Side-chain preferences of a nanobody modelled against a DUF4440 domain

The target is a DUF4440 domain-containing protein from Actinomycetes.

Target sequence: MTFTPSDEDITSVLDWFARWDALCAERDLEALADMAMFPVNAVTDGSAESWDRERFLRDFGAALGDGGLELRSTRSPLFLSADLVFVVTDAEFGSGAEAGSMRYGDLLVRKDGRWLYQTMAQGGW

Starting nanobody, numbered sequentially rather than by an antibody scheme: QVQLVESGGGLVQAGGTLKLSCAASGSTLRFFNMAWYRQAPGKQRELVASINNDGTTYYADSVKGRFTISKDNAENTLYLRMNSLKPEDTAVYYCKAIGFKPFTLNEYWGQGTQVTVSS

Computed backbone of the complex, before any changes:
Amino acid sequence: MTFTPSDEDITSVLDWFARWDALCAERDLEALADMAMFPVNAVTDGSAESWDRERFLRDFGAALGDGGLELRSTRSPLFLSADLVFVVTDAEFGSGAEAGSMRYGDLLVRKDGRWLYQTMAQGGW
Amino acid sequence: QVQLVESGGGLVQAGGTLKLSCAASGSTLRFFNMAWYRQAPGKQRELVASINNDGTTYYADSVKGRFTISKDNAENTLYLRMNSLKPEDTAVYYCKAIGFKPFTLNEYWGQGTQVTVSS
């Protein structure tokens, strides 16, 4: 059975990312953790780890403290079912001579009407 | 921890050639956007060349046709081959990588390697 998302389903995912991005800019770690389903999976080339809330607050907090780059992101939701969506992000950063791009993925799970971050899939780390 | 270590700098006469290396550890370079920057005494650090993870390259006008950036994912190393060197190429050259730690985008810098071009 193939699920076909409505415009409202798609918008709910895009709105979730808008909120996530804003909270990252504010460095509101507790609010970000409230948007996740623990354990969160961190998957990269050849490895996978599961993070509890304590590790997320510590390690994600430390990463945000490095003064991350400003991104211009395009999100492409790919619904696997009504409550399970894999989102591909194509991001651009910088301008002119320093312009660059990257691609990564995220798995979100909808529980009790709320999308929750469950897996990040990102190469090179 | 991602670490970048530059090597290959030195003293060379004008018109000469050098090849800089930037060895990475702590992560594969496959998905990193990489760049070479340089900083001459009393000047701001400037982008020299970059290579994105899709292979797209950029070169500053001052080095086009003379410098070549390349990345060897098997050796986990970024290169800059510098031909037809000029005294104005004298600078500390820095390797830069842009890549992810979990949940965020970070940039990483090497310690630099000195290139001195005598006239």

All structures and binding effects described here are computational predictions, not experimental observations.

(1) The first mutant changes Phe103 to Tyr and Leu105 to Ile in the binder's CDR3, and the calculation rates it about level with the starting design. Phe103 lies against target Phe60, Tyr117 and Met120. Tyrosine gives up Met120 but reaches target Tyr104 and forms hydrogen bonds to target Asp106 and Tyr117. Ile105 keeps target Leu69 and Phe93 while losing Leu71 and Met102. New polar contacts may offset lost hydrophobic packing, and the starting design remains the current lead.

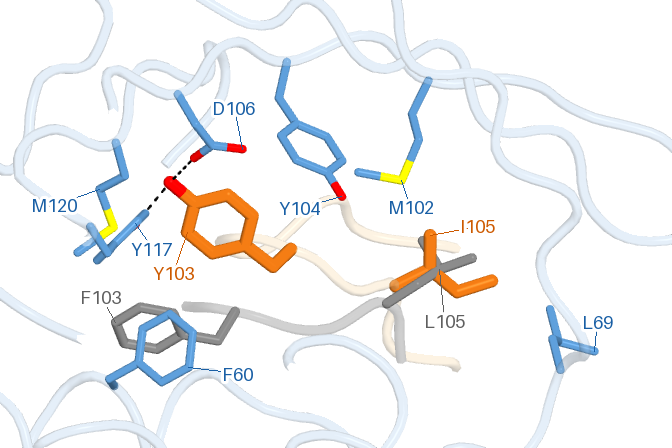
Phe103 to Tyr and Leu105 to Ile near target Phe60, Leu69, Asp106 and Tyr117, with the old binder laid onto the new pose, old side chains in gray, new ones in orange and target residues in blue. Only one of the repeated predictions is pictured each time, with dashes for its possible hydrogen bonds; the text counts only contacts that most of the models share.

(2) Leu29 to Ser in CDR1, together with Asn106 to His in CDR3, is favored by the calculation. Leu29 has no lasting contact with the target, and serine only grazes target Gly124. Asn106 brushes target Ala63 and Asp66, whereas histidine finds no stable partner. Elsewhere, binder Phe32 gains target Phe93 and Met102 and binder Asn33 bonds to the backbone of target Ala97, although binder Phe31 and Leu105 lose some packing. The benefit may therefore come indirectly, through the way the loops settle. Both edits are carried forward.

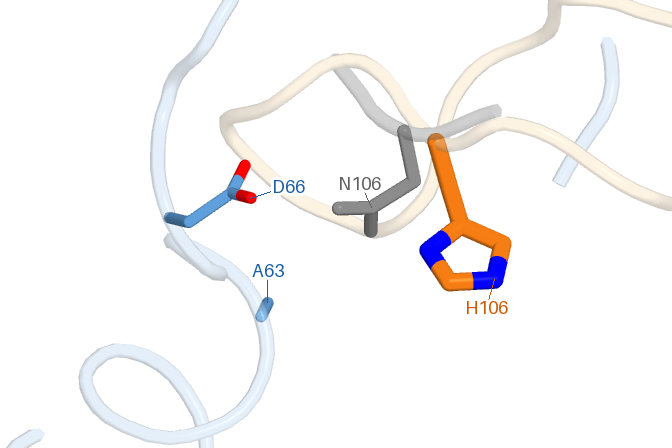
Asn106 to His beside target Ala63 and Asp66.

(3) Changing Phe100 to Met and Thr104 to Lys in CDR3 makes little difference to the calculation. Methionine retains the phenyl ring's contacts with target Met102 and Gln122 but not Trp125. Thr104 rests on Ala63 in a target helix, while the longer lysine lies against target Leu64 and hydrogen bonds to the backbone of Gly67. The mutant appears to exchange contacts of similar worth, and neither edit is kept.

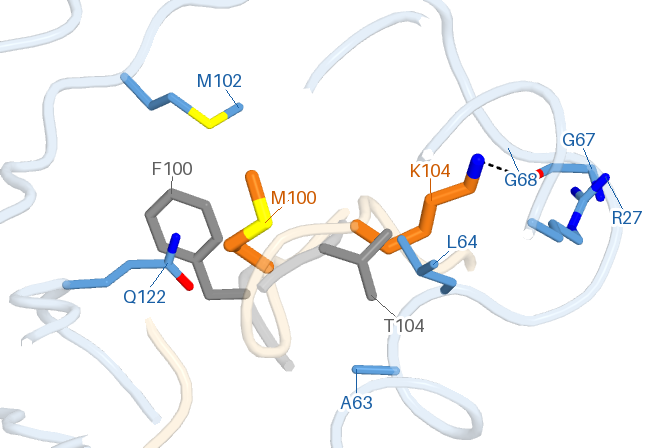
Phe100 to Met and Thr104 to Lys, with target Ala63, Leu64, Gly67, Met102 and Gln122.

(4) With Arg30 to Pro in CDR1 and Phe103 to Tyr in CDR3, the mutant is neither favored nor disfavored. Proline removes a salt bridge to target Asp45 and makes no lasting contact in its place. Tyr103 stays on target Phe60 but trades Trp51, Tyr117, Met120 and a backbone hydrogen bond to Gln122 for target Trp20 and Tyr104. Binder Pro102 and Leu105 gain some packing. The salt bridge seems dispensable in this combination, and the current lead is unchanged.

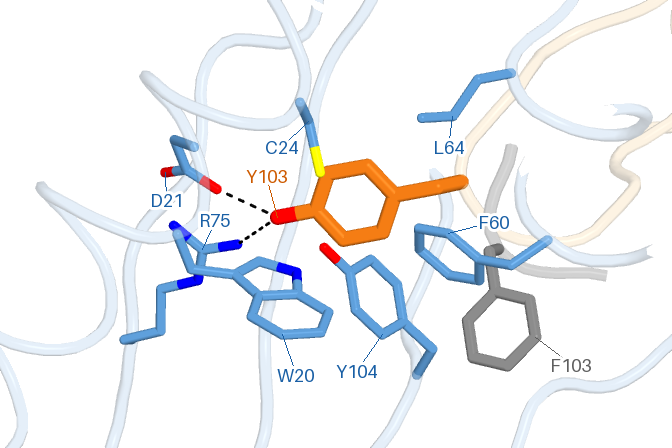
Phe103 to Tyr among target Trp20, Phe60 and Tyr104.

(5) Phe100 to Leu and Phe103 to Val, both in CDR3, leave the prediction about where it stands. Leu100 preserves the contacts with target Met102, Gln122 and Trp125 and adds Gly124. Val103 keeps only target Phe60 and the hydrogen bond from its own backbone to Gln122. Binder Leu105 gains a main-chain hydrogen bond with target Leu69, while binder Asn33 and Asn53 lose bonds to the target backbone. The contacts do not readily explain why removing so much aromatic surface costs so little. Neither edit is retained.

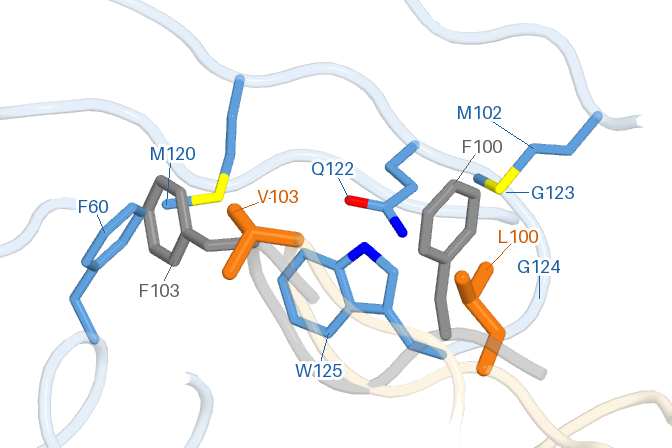
Phe100 to Leu and Phe103 to Val, with target Phe60, Met102, Gln122 and Trp125.

(6) The next mutant combines Tyr58 to Leu in CDR2 with Thr104 to Phe in CDR3, and the calculation shows no clear preference between it and the current lead. Leucine touches target Ala97 just as tyrosine does. Phe104 extends beyond threonine's contact with target Ala63 to Cys24, Phe60 and Leu64, as suits a large nonpolar side chain beside a hydrophobic helix face. Wider contact thus does not guarantee a better prediction, although a cost at position 58 could conceal a gain. Both edits are set aside.

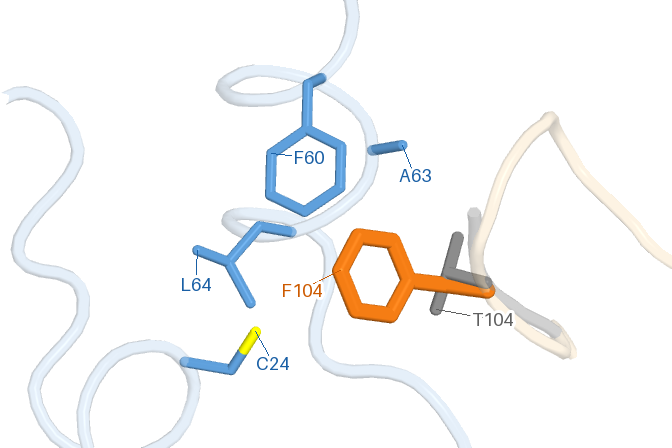
Thr104 to Phe beside target Cys24, Phe60, Ala63 and Leu64.

(7) Ile98 to Val and Phe100 to Trp in CDR3 give a mutant that the calculation favors. Valine preserves isoleucine's contacts with target Leu69 and Phe93. Tryptophan retains target Met102, Gln122 and Trp125, adds Leu71 and Tyr104, and hydrogen bonds to the backbone of Gly123, which a phenyl ring cannot do. Binder Phe103 also gains target Val40, and binder Leu105 pairs its backbone with that of target Leu69. The larger indole is a plausible source of the gain, but its effect is not separated from that of valine. Both edits enter the current lead.

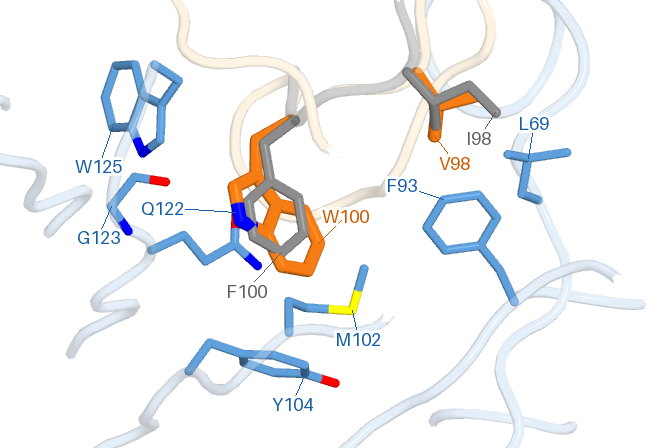
Ile98 to Val and Phe100 to Trp, with target Leu69, Phe93, Met102, Tyr104, Gly123 and Trp125.

(8) Asn33 to Ile in CDR1, paired with Phe103 to Ser in CDR3, is strongly disfavored. Isoleucine still touches target Phe93 and Glu98 but cannot reproduce asparagine's hydrogen bonds to the backbone of Ala97 and Ala99. In the current lead, Phe103 occupies a hydrophobic pocket formed by target Val40, Ala42, Trp51, Phe56, Phe60, Tyr117 and Met120. Serine keeps only Phe60 of these, although it adds a hydrogen bond to target Gln122. Since valine is tolerated here in mutant 5, polarity may matter more than lost bulk, and Ile33 may share the cost. The edits are discarded.

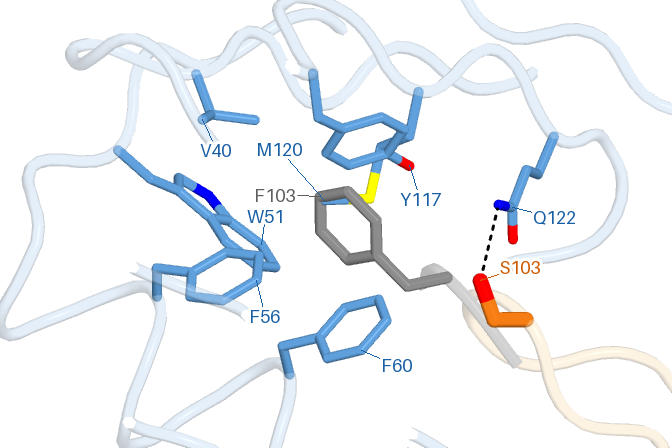
Phe103 to Ser among target Val40, Trp51, Phe56, Phe60, Tyr117, Met120 and Gln122.

(9) For Arg30 to Ile in CDR1 and Phe103 to Trp in CDR3, the calculated outcome is essentially unchanged. Ile30 loses the salt bridge to target Asp45 but keeps the packing and main-chain hydrogen bond with Gly124, neither of which requires a charge. Trp103 holds most of the pocket, losing target Ala42 and Trp51. The pocket appears to accept another aromatic residue without rewarding extra size, and the current lead keeps Arg30 and Phe103.

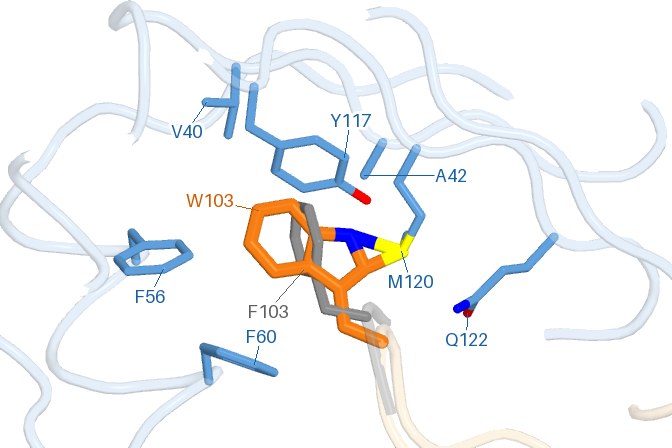
Phe103 to Trp among target Val40, Ala42, Phe56, Phe60, Tyr117 and Met120.

(10) Thr28 to Ser and Asn33 to Leu, both in CDR1, are together favored by the calculation. Position 28 makes no persistent target contact with either side chain. Leu33 remains against target Phe93 and Glu98 while giving up the hydrogen bonds to Ala97 and Ala99, so their loss alone is unlikely to explain mutant 8. Binder Leu47, in the framework, gains target Glu98, and binder His106 gains target Gly67. Leucine may suit the aromatic face of Phe93 better than a polar amide does, though an indirect effect of Ser28 cannot be excluded. Both edits are carried forward.

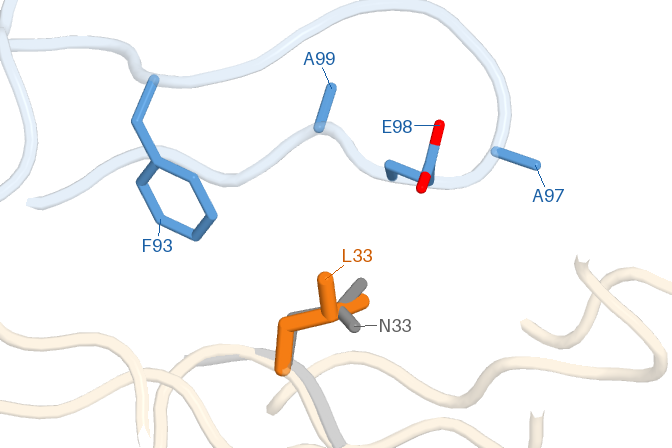
Asn33 to Leu beside target Phe93, Ala97, Glu98 and Ala99.

(11) A mutant carrying Ser29 to Leu in CDR1 and Glu107 to Asp in CDR3 is heavily disfavored. Restoring leucine removes serine's glancing contacts with target Gly124 and Trp125. Nearby, binder Arg30 loses its salt bridge and its packing against target Gly124, and binder Phe32 leaves target Phe93. Asp107 still touches target Leu69 but lacks glutamate's main-chain hydrogen bond with Gly67. Read alongside mutant 2, this suggests that serine at 29 helps CDR1 settle on the target, although neither comparison isolates it. The current lead stands.

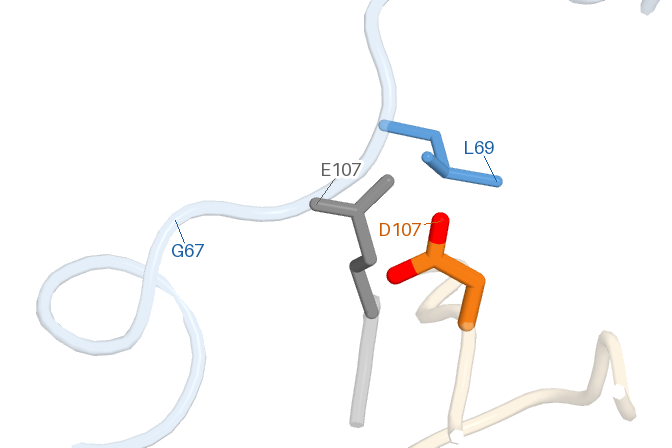
Glu107 to Asp beside target Gly67 and Leu69.

(12) Arg30 to Asn in CDR1 and Leu105 to Thr in CDR3 are disfavored by a wide margin. The mutant cannot be placed reliably on the target, so its contacts are unknown. In the current lead, Arg30 engages target Asp45 and Gly124, while Leu105 lies among target Leu69, Leu71, Phe93 and Met102. Because earlier mutants tolerate proline and isoleucine at 30, the likelier cause is the smaller, polar threonine in a hydrophobic site, but this remains an inference. Neither edit is kept.

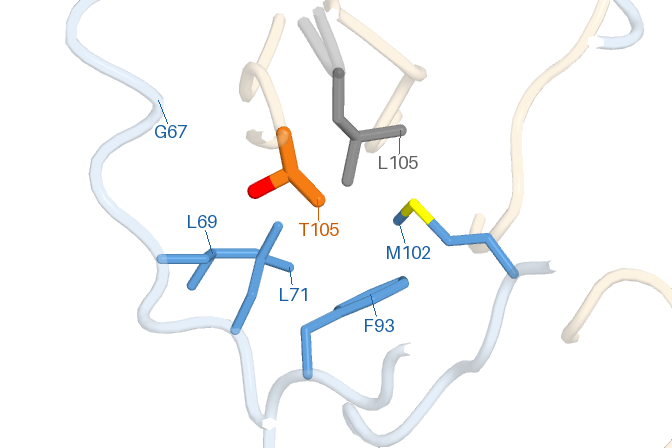
Leu105 to Thr, with target Gly67, Leu69, Leu71, Phe93 and Met102.

(13) When Leu33 to Ile in CDR1 accompanies Pro102 to Val in CDR3, the calculation strongly disfavors the result. Isoleucine keeps target Phe93 and Glu98, and valine adds target Phe60 and Ala63 to proline's contacts with Trp51 and Trp125. The edited residues' own contacts therefore do not explain the decline. Binder Phe103, however, loses target Val40 and Trp51, suggesting that proline's rigid ring helps position its neighbour. Ile33 also occurs in mutant 8, so branching close to the backbone may be unwelcome there. Both edits are dropped.

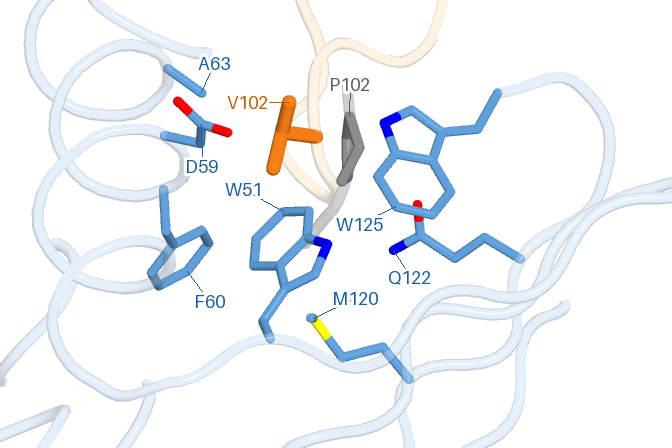
Pro102 to Val among target Trp51, Phe60, Ala63 and Trp125.

(14) The CDR3 edits Val98 to Asp and Thr104 to Arg are sharply disfavored as a pair. Aspartate sits against target Leu69 and Phe93 as valine does, bringing a carboxylate to a nonpolar surface. Arg104 keeps target Ala63 and exchanges Phe60 for Leu64, while binder Leu47, Phe103 and His106 lose some packing. Lysine at 104 is tolerated in mutant 3, which makes the cost of stripping water from Asp98 the more plausible explanation, without ruling out arginine. The current lead is retained.

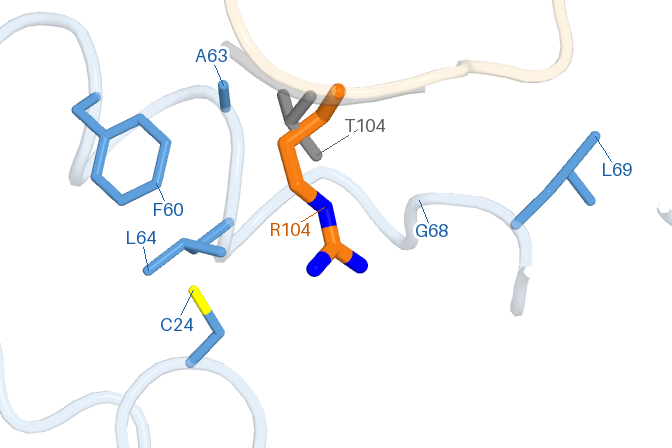
Thr104 to Arg near target Phe60, Ala63, Leu64 and Leu69.

(15) With Lys96 to Arg and Thr104 to Ile in CDR3, the mutant is favored by the calculation. Arginine maintains lysine's salt bridge with target Glu98. Isoleucine keeps threonine's contacts with target Phe60 and Ala63 and adds Leu64 and Gly68, while binder His106 gains target Ala63. A branched side chain without the hydroxyl plausibly suits this helix face. However, phenylalanine brings no net gain here in mutant 6, so shape, the surrounding sequence or Arg96 may matter as much as hydrophobicity. Both edits are adopted.

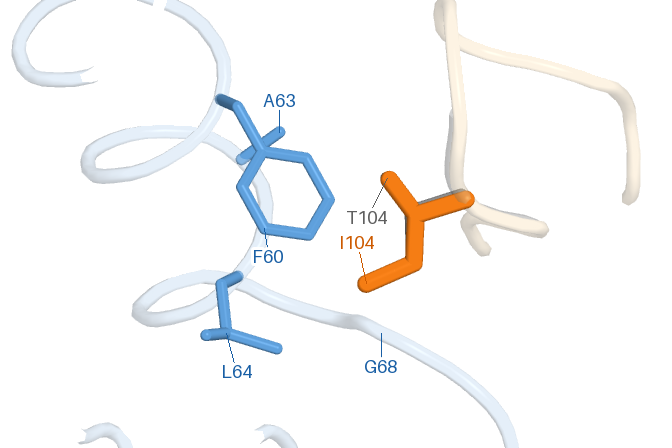
Thr104 to Ile beside target Phe60, Ala63, Leu64 and Gly68.

Mutant 15 is the best design overall. The calculation strongly favors it over the starting nanobody and predicts its interface with confidence. It carries Thr28 to Ser, Leu29 to Ser, Asn33 to Leu, Lys96 to Arg, Ile98 to Val, Phe100 to Trp, Thr104 to Ile and Asn106 to His.

Final sequence: QVQLVESGGGLVQAGGTLKLSCAASGSSSRFFLMAWYRQAPGKQRELVASINNDGTTYYADSVKGRFTISKDNAENTLYLRMNSLKPEDTAVYYCRAVGWKPFILHEYWGQGTQVTVSS

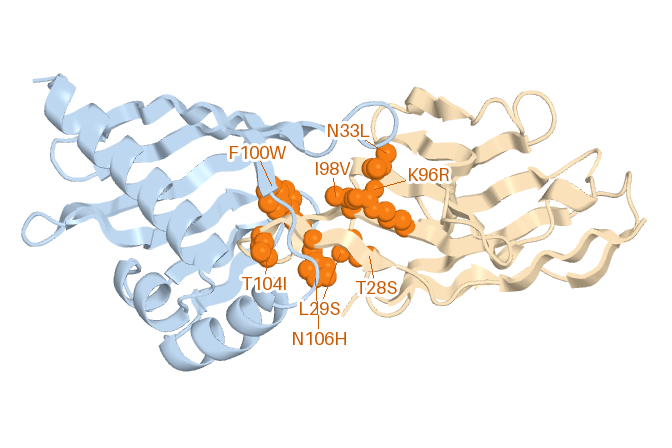
The whole final complex, with the target in pale blue, the binder in pale orange and the side chains that differ from the start as orange spheres.

Against this target, the predictions favor an interface carried mainly by a hydrophobic CDR3. Binder Trp100 spans target Leu71, Met102, Tyr104, Gln122 and Trp125, while binder Pro102 and Phe103 cover the region around target Trp51, Phe60, Tyr117 and Met120. Position 103 also accepts tyrosine, tryptophan or valine in the combinations tried. Aliphatic side chains at binder positions 98 and 105 suit target Leu69 and Phe93, and isoleucine at 104 suits the helix bearing target Phe60, Ala63 and Leu64. Main-chain hydrogen bonds from binder Leu105 and Glu107 to target Leu69 and Gly67 accompany this packing. Around that core, the favored combination has serine at binder position 29, leucine at 33 and a basic residue at 96 facing target Glu98, whereas the salt bridge from binder Arg30 appears optional.

The predictions argue against small polar residues at binder positions 103 and 105, a negative charge at 98, isoleucine at 33, valine in place of Pro102, and leucine at 29 combined with aspartate at 107. Because every mutant carries paired edits, each of these preferences is an inference from combinations of changes.